Fitting a nanobody to a bacterial benzoate regulator

How does a protein grip a patch of hydrocarbon that is surrounded by charge? The site considered here, on a bacterial anaerobic benzoate catabolism transcriptional regulator, sets leucines and isoleucine among arginine, lysines and glutamates on a largely helical surface. Covering nonpolar groups is generally favorable, but taking water away from their charged neighbors has a cost.

The target sequence, which may be one domain of the protein, is: MSIESKSILDIFARNVKKRRNELGISQEKLAELSGLHRTYIGMIERSEKNITLLNIQKISKALNVEISTLLKEE

The starting binder is a nanobody with this sequence: QLQLVESGGGLVQAGGSMRLSCAASGSVSTYFMGWHRQAPGKQRELVAAIVGGKTAYDDSVKGRFTISRDNTKNTVYLQMNSLKVEDTAVYYCARTDPRGSKFKKYWGQGTQVTVSS

Predicted complex (target, then binder):
């Protein structure tokens, strides 16, 4: 099993979900606030999508948090 | 410390309209601002949010409620139209700060909205 498949995509997925839950918003509301499709948000939170940098920015703005926070392992 | 003060609540008949205001002692312009509500015996739930010129609403209020803000008055509004008895709750204004990894949310004390049939 590849350690790489659990690294940055899993970190991002976990941090997006954590921040979304702290704000009390659903994946659908996050999609609305970021201008992305709900299916895409779901794929991101399941670590199934190699997200682009620009889409990371859209999500960070919608979650009102720095990009670096979403990429940092806690 | 940031202060948030809600006003505009009260008693209204079903089908009526009401506007809530949230006056902040600091800026509202760059923050995740939200209206939440809590009905008796239920958990507090997000009703409407505004951040960066985008808005999102709970499905139960879409088309009836509108969140907006006046950055010069540091005030956030919730316009509530076509009110239903199910909208009866204490409504809270909240501001979430964009502080790196540290989550901080400020709450007002709430304003009661009662919708009678």
């Amino acid at each position: 099993m590849s350690i790489e498949s659990k690294s940055i995509l899993d970190i991002f997925a976990r941090n997006v979900k954590k921040r979304r839950n702290e704000l009390g918003i659903s994946q659908e509301k996050l999609a609305e606030l970021s201008g992305l499709h709900r299916t895409y948000i779901g794929m991101i939170e399941r670590s199934e999508k190699n997200i682009t940098l620009l889409n990371i920015q859209k999500i960070s703005k919608a979650l009102n948090v720095e990009i670096s926070t979403l990429l940092k392992e806690e | 410390q940031l202060q948030l003060v809600e006003s505009g609540g009260g008693l209204v008949q079903a089908g009526g309209s009401m506007r809530l205001s949230c006056a902040a002692s600091g800026s509202v312009s760059t923050y995740f601002m939200g209206w939440h509500r809590q009905a008796p015996g239920k958990q507090r739930e997000l009703v409407a949010a505004i951040v960066g010129g985008k808005t999102a609403y709970d499905d139960s209020v879409k088309g009836r409620f509108t969140i907006s803000r006046d950055n010069t008055k540091n005030t956030v509004y919730l316009q509530m139209n076509s009110l239903k008895v199910e909208d009866t709750a204490v409504y809270y204004c909240a501001r979430t700060d964009p502080r790196g990894s540290k989550f901080k949310k400020y709450w007002g004390q709430g304003t009661q909205v009662t919708v009678s049939s």

Numbering runs sequentially along each chain and follows no antibody scheme. All structures and binding outcomes in this series of variants are computational estimates, and none has been measured.

In the starting model, the binder's F32, in CDR1, rests against the target's L23, I25 and L33. From CDR2, V51, K54 and A56 gather around target L33, while in CDR3, T96 meets target L23, P98 meets target N64, and F103 lies against target R19 and E22. The binder's D58 and K62 form salt bridges with target K29 and E32, respectively. Each mutant is made from, and compared with, the parent sequence, meaning the best design so far.

What happens when K102S shortens a lysine in CDR3? Predicted binding is about the same, and the parent sequence stays. Neither lysine nor serine keeps a steady contact with the target, so the positive charge here appears to contribute little.

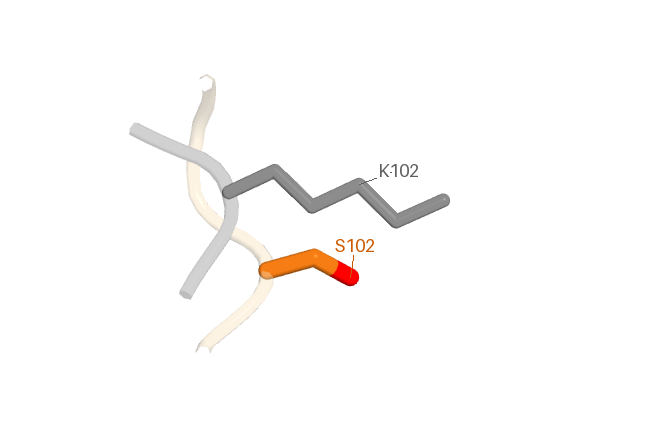
K102S is shown with the old side chain gray and the new one orange; target residues, blue in these close-ups, are too distant to be drawn here. These views use one predicted model apiece and draw its polar contacts as dashes; the text counts only contacts that most of the models share.

What does F103A, which removes an aromatic ring from CDR3, do to the complex? Its predicted stability is essentially unchanged, and the change is not kept. Phenylalanine lies against target R19 and E22, whereas alanine only grazes them. In this setting, the ring's contact seems to be worth little overall.

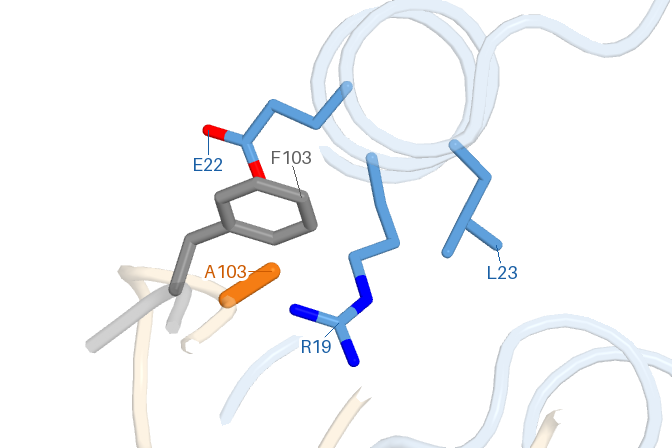
F103A is shown beside target R19, E22 and L23.

How does D58Q, a swap of acid for amide in CDR2, compare? It is neither a better nor a poorer predicted binder, so D58 remains. The salt bridge to target K29 dwindles to a glancing touch, and binder V51 and P98 leave target N64. Meanwhile, binder G100 and S101 gain backbone hydrogen bonds to target R19, and F103 reaches target V65. These gains may offset the losses.

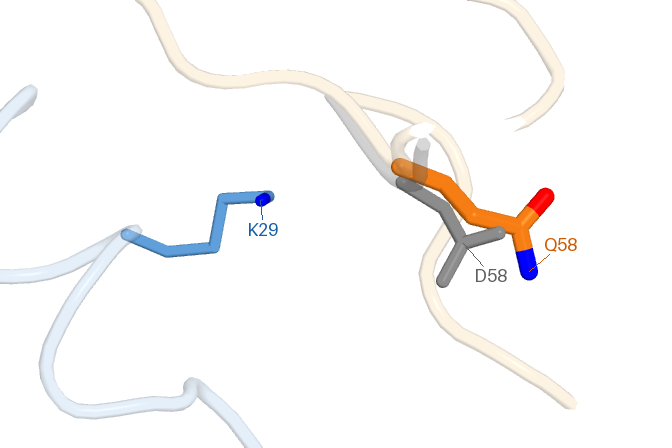
D58Q is shown with target K29.

And if K54E reverses a charge in CDR2? This is predicted to destabilize the complex severely, and lysine stays. K54 lies against target L33, but the mutant cannot be placed on the target with confidence, so its contacts are unknown. Glutamate may cover the leucine less well than lysine's long hydrocarbon stem, or it may be repelled by nearby target E32.

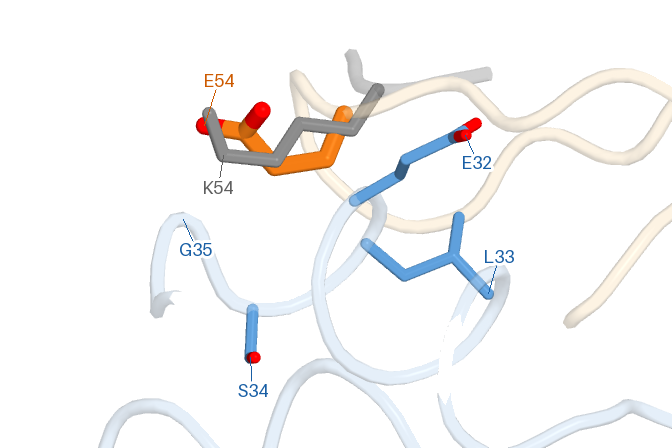
K54E is shown with target E32, L33, S34 and G35.

What follows when P98D puts an acid into CDR3? The mutant is about level with the parent sequence in predicted binding and is set aside. Proline touches target N64, while aspartate instead settles against target R19 and forms a salt bridge with it. It also comes close to target E22, whose like charge plausibly cancels the benefit.

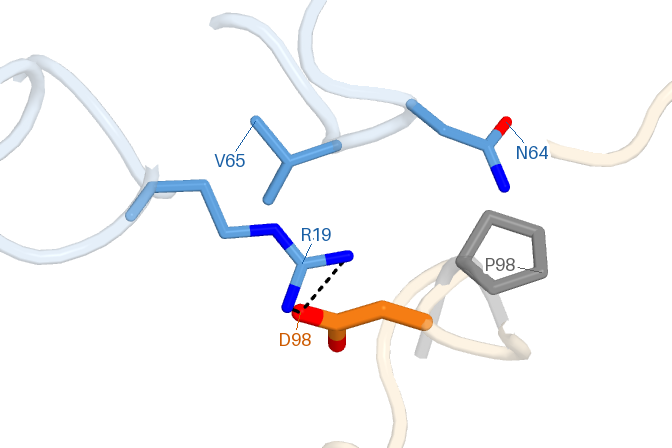
P98D appears with target R19, N64 and V65.

One position earlier, what does D97Y do? It leaves predicted stability much as it was, and D97 is retained. Aspartate only brushes target R19, and tyrosine finds no lasting partner. A larger side chain presumably has little to offer where it does not meet the target.

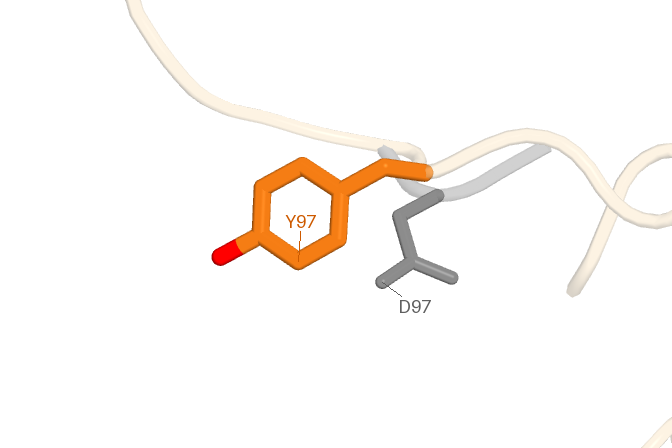
D97Y is shown with no target residue near enough to draw.

What about T96F, which brings a ring to the start of CDR3? This change is predicted to stabilize the complex, and the mutant becomes the parent sequence. Both residues contact target L23, but phenylalanine probably covers it more fully than the small, partly polar threonine. Contacts also shift around target K29, which gains a backbone hydrogen bond from binder Y57 and a salt bridge with D59, while the like-charged binder K62 draws near. The benefit therefore need not be wholly local.

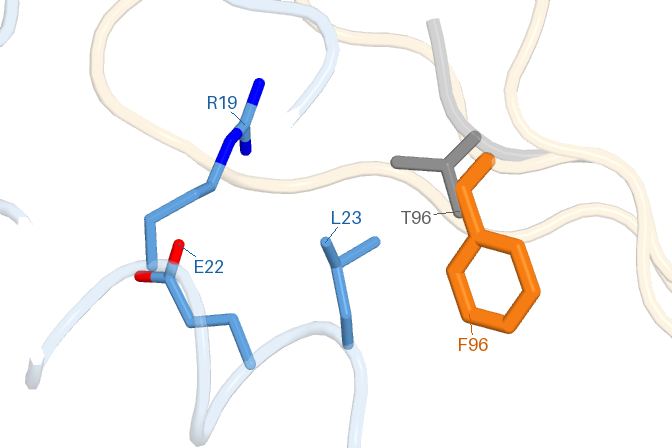
T96F is shown with target R19, E22 and L23.

With F96 in place, how does F103L fare? It is a better predicted binder, making T96F+F103L the parent sequence. Leucine touches target R19, E22 and L23, just as phenylalanine does in this background. Binder K102 gains a backbone hydrogen bond to target R19, and K105 bonds to the backbone of target E22, although F32 loses target I25 and V51 loses target N64. The smaller side chain may let CDR3 settle more snugly along the helix.

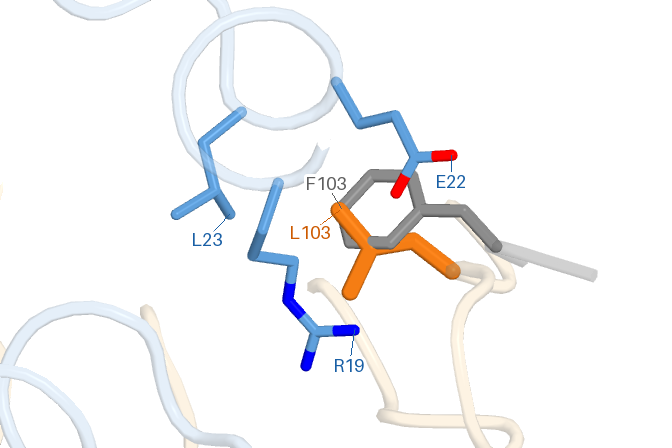
F103L appears beside target R19, E22 and L23.

Back in CDR2, what comes of enlarging a ring with Y57W? The result is a poorer predicted binder, and tyrosine stays. Y57 makes only faint contact with target K29 and E32, while tryptophan forms a backbone hydrogen bond to E32. That looks like a gain, so the contacts do not explain the outcome.

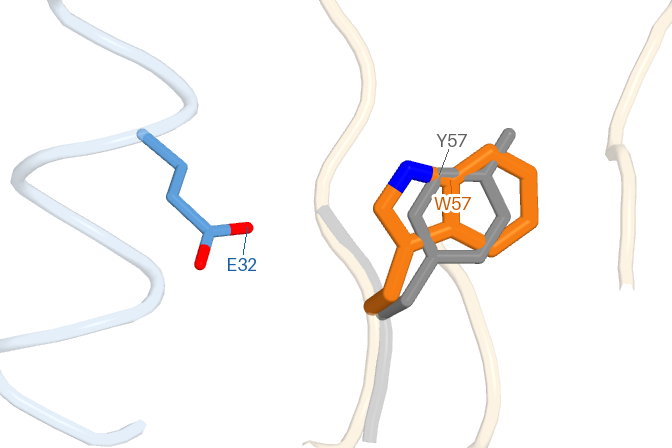
Y57W is shown with target E32.

What if F96T restores threonine, now that position 103 holds leucine? The reversal is predicted to destabilize the complex greatly, so F96 is kept. Threonine still touches target L23, but the hydrogen bond from binder K105 to the backbone of target E22 disappears. This suggests that the ring both covers the leucine and supports the neighboring stretch of CDR3.

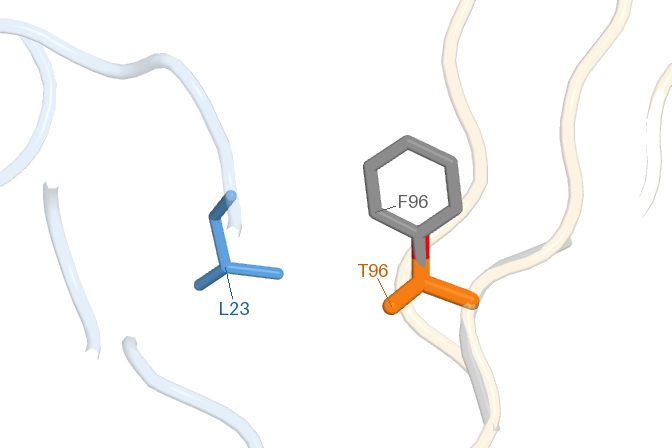
F96T is shown with target L23.

Where does L103V, which trims away one carbon, lead? It gives a better predicted binder, and the parent sequence is now T96F+F103V. Valine keeps leucine's contacts with target R19, E22 and L23, and binder F32 regains target I25. A compact, branched side chain may fill this spot while leaving room for CDR1 to seat itself.

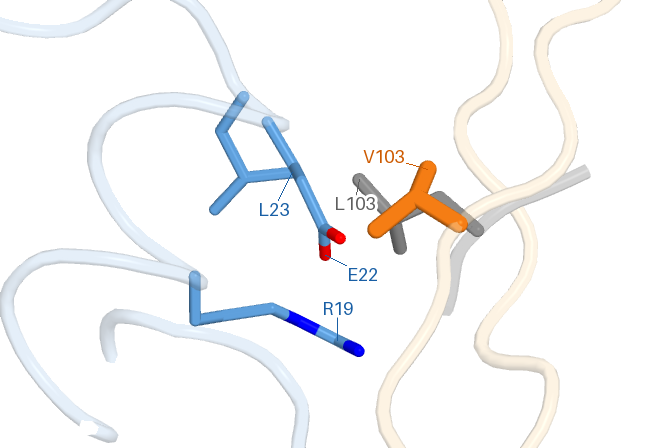
L103V is drawn with target R19, E22 and L23.

How does the complex respond when F32Y adds a hydroxyl in CDR1? The change is predicted to destabilize it and is dropped. Phenylalanine spans target L23, I25 and L33, but tyrosine retains only L23. The hydroxyl probably fits poorly in this nonpolar patch and displaces the ring. Elsewhere, binder D59 gains a salt bridge to target K29, though the positive binder K62 also approaches that lysine.

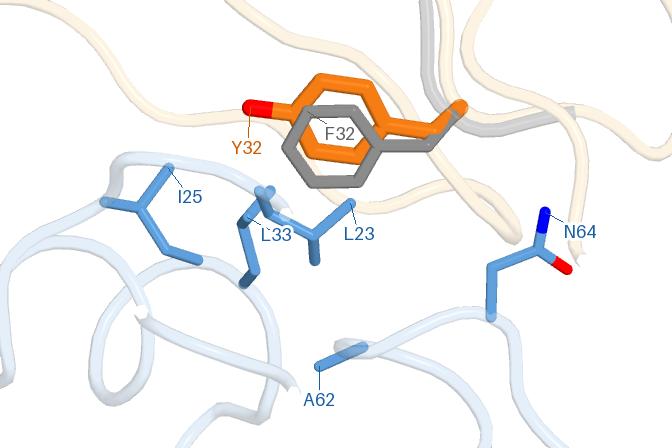
F32Y is shown among target L23, I25, L33, A62 and N64.

What happens when G100N gives a CDR3 glycine a side chain? This mutant is a far poorer predicted binder, and glycine remains. G100 makes a backbone hydrogen bond to target R19, whereas no reliable bound arrangement emerges with asparagine. The loop may need the close approach or unusual backbone angles that glycine allows.

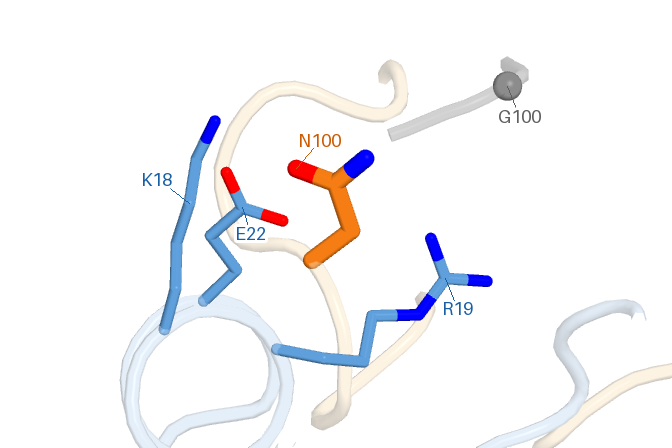
The G100N mutant is laid onto the earlier design's pose, with target K18, R19 and E22.

Binder position 103 lies near target E22, so what does V103K do? It is predicted to destabilize the complex sharply, and valine stays. Valine's contacts with target R19, E22 and L23 vanish, and lysine finds no steady replacement. Binder G100 and K102 lose their backbone hydrogen bonds to R19, while T30 and F32 form new ones to target N64, against which F32 also rests. The binder seems to shift, perhaps because a long, positive side chain is hard to house beside arginine and leucine.

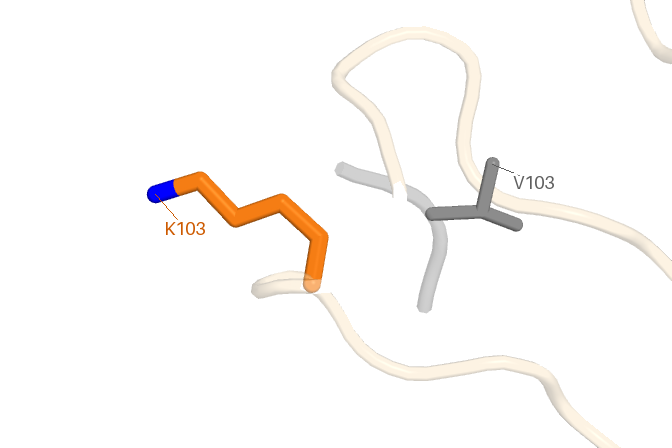
V103K is shown with the old binder laid onto the new pose and no target residue close enough to draw.

How does F96L, an exchange of aromatic for aliphatic, turn out? Leucine makes a poorer predicted binder, so the parent sequence holds. Both side chains touch target L23, and the contacts alone do not separate them. Since threonine also trails phenylalanine here, the ring's breadth or shape probably matters along with its nonpolar character.

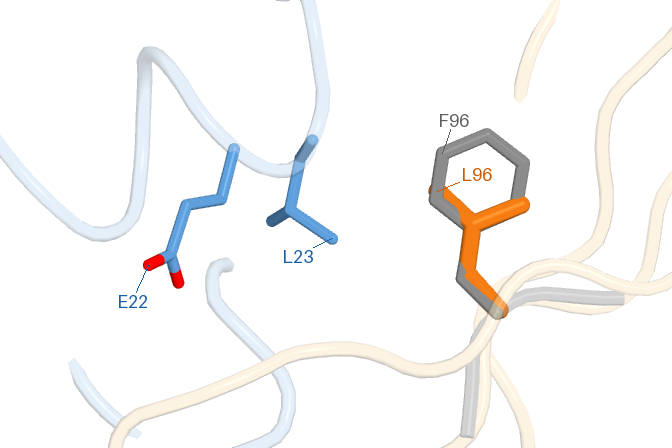
F96L appears with target E22 and L23.

And the same exchange in CDR1, F32L? It is predicted to destabilize the complex and is not carried forward. Leucine keeps target L23 but loses I25 and L33, and binder K62 moves near the like charge of target K29. Tyrosine loses the same nonpolar partners, which suggests that spanning this patch takes both the reach of a ring and an edge free of polar groups.

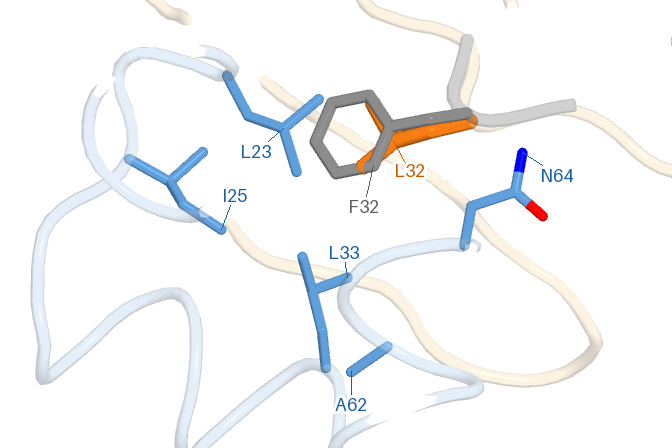
F32L is drawn among target L23, I25, L33, A62 and N64.

What results when G100D places an acid near target R19? The mutant is a much poorer predicted binder, and G100 stays. Aspartate keeps the backbone hydrogen bond to R19 but forms no salt bridge. Binder K102 loses its backbone bond to that arginine, while R99 gains one and S101 gains another to target K18. Taken with the asparagine result, this points to a loop that accommodates a side chain here only at a cost, even when new hydrogen bonds appear.

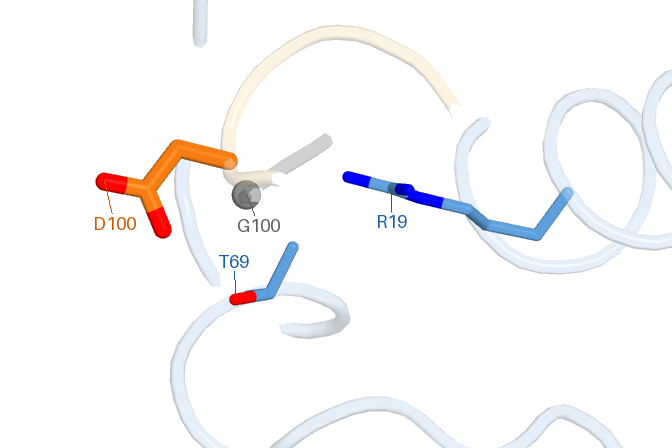
G100D is shown with target R19 and T69.

What does Y57R do, bringing a positive charge into CDR2? Predicted binding hardly moves, and tyrosine is retained. In this parent sequence Y57 makes a backbone hydrogen bond to target E32, and arginine makes the same bond without adding a salt bridge. A main-chain contact can survive a change of side chain, although the tryptophan mutant cautions that not every replacement is neutral.

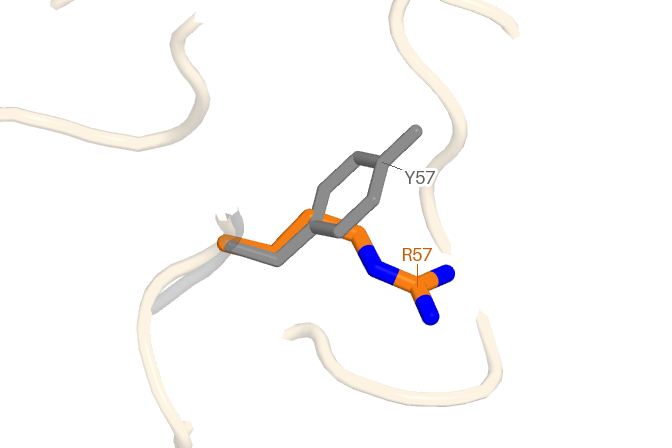
Y57R appears with no target residue near enough to be drawn.

The best design of the series is T96F+F103V, a far better predicted binder than the start, with a confidently modelled interface. Its sequence is: QLQLVESGGGLVQAGGSMRLSCAASGSVSTYFMGWHRQAPGKQRELVAAIVGGKTAYDDSVKGRFTISRDNTKNTVYLQMNSLKVEDTAVYYCARFDPRGSKVKKYWGQGTQVTVSS

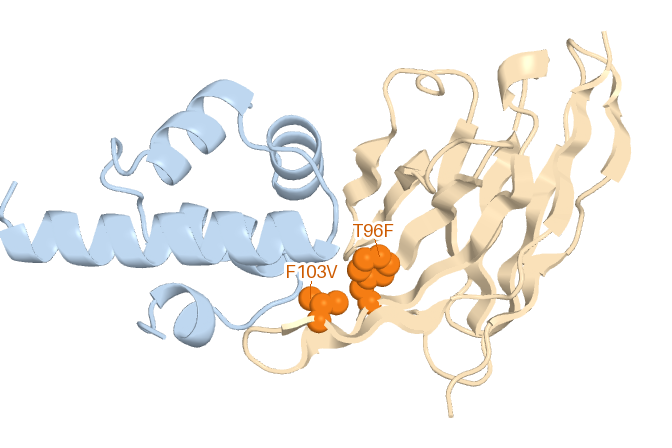
The whole final complex is shown with the target pale blue, the binder pale orange and the side chains changed by T96F+F103V as orange spheres.

What, then, does this target want from a binder? The predictions favor well-fitted nonpolar cover over its L23, I25 and L33. Phenylalanine is preferred at binder position 32, where it spans that patch, and at 96, where it lies against L23. At 103, compact valine does best against target R19, E22 and L23. V51, K54 and A56 complete the cover of target L33, though only K54 among them is varied here.

Around that patch, the favored model relies largely on hydrogen bonds that involve backbone: binder G100 and K102 with target R19, K105 with target E22, and Y57 with target E32, which also forms a salt bridge with binder K62. The predictions favor keeping glycine at 100 and avoiding glutamate at 54, lysine at 103, tryptophan at 57, tyrosine or leucine at 32, and threonine or leucine at 96. Although the site is rich in charged residues, none of the new charges tried improves predicted binding, and the gains all come from adjusting the side chains that meet target L23 toward a better nonpolar fit.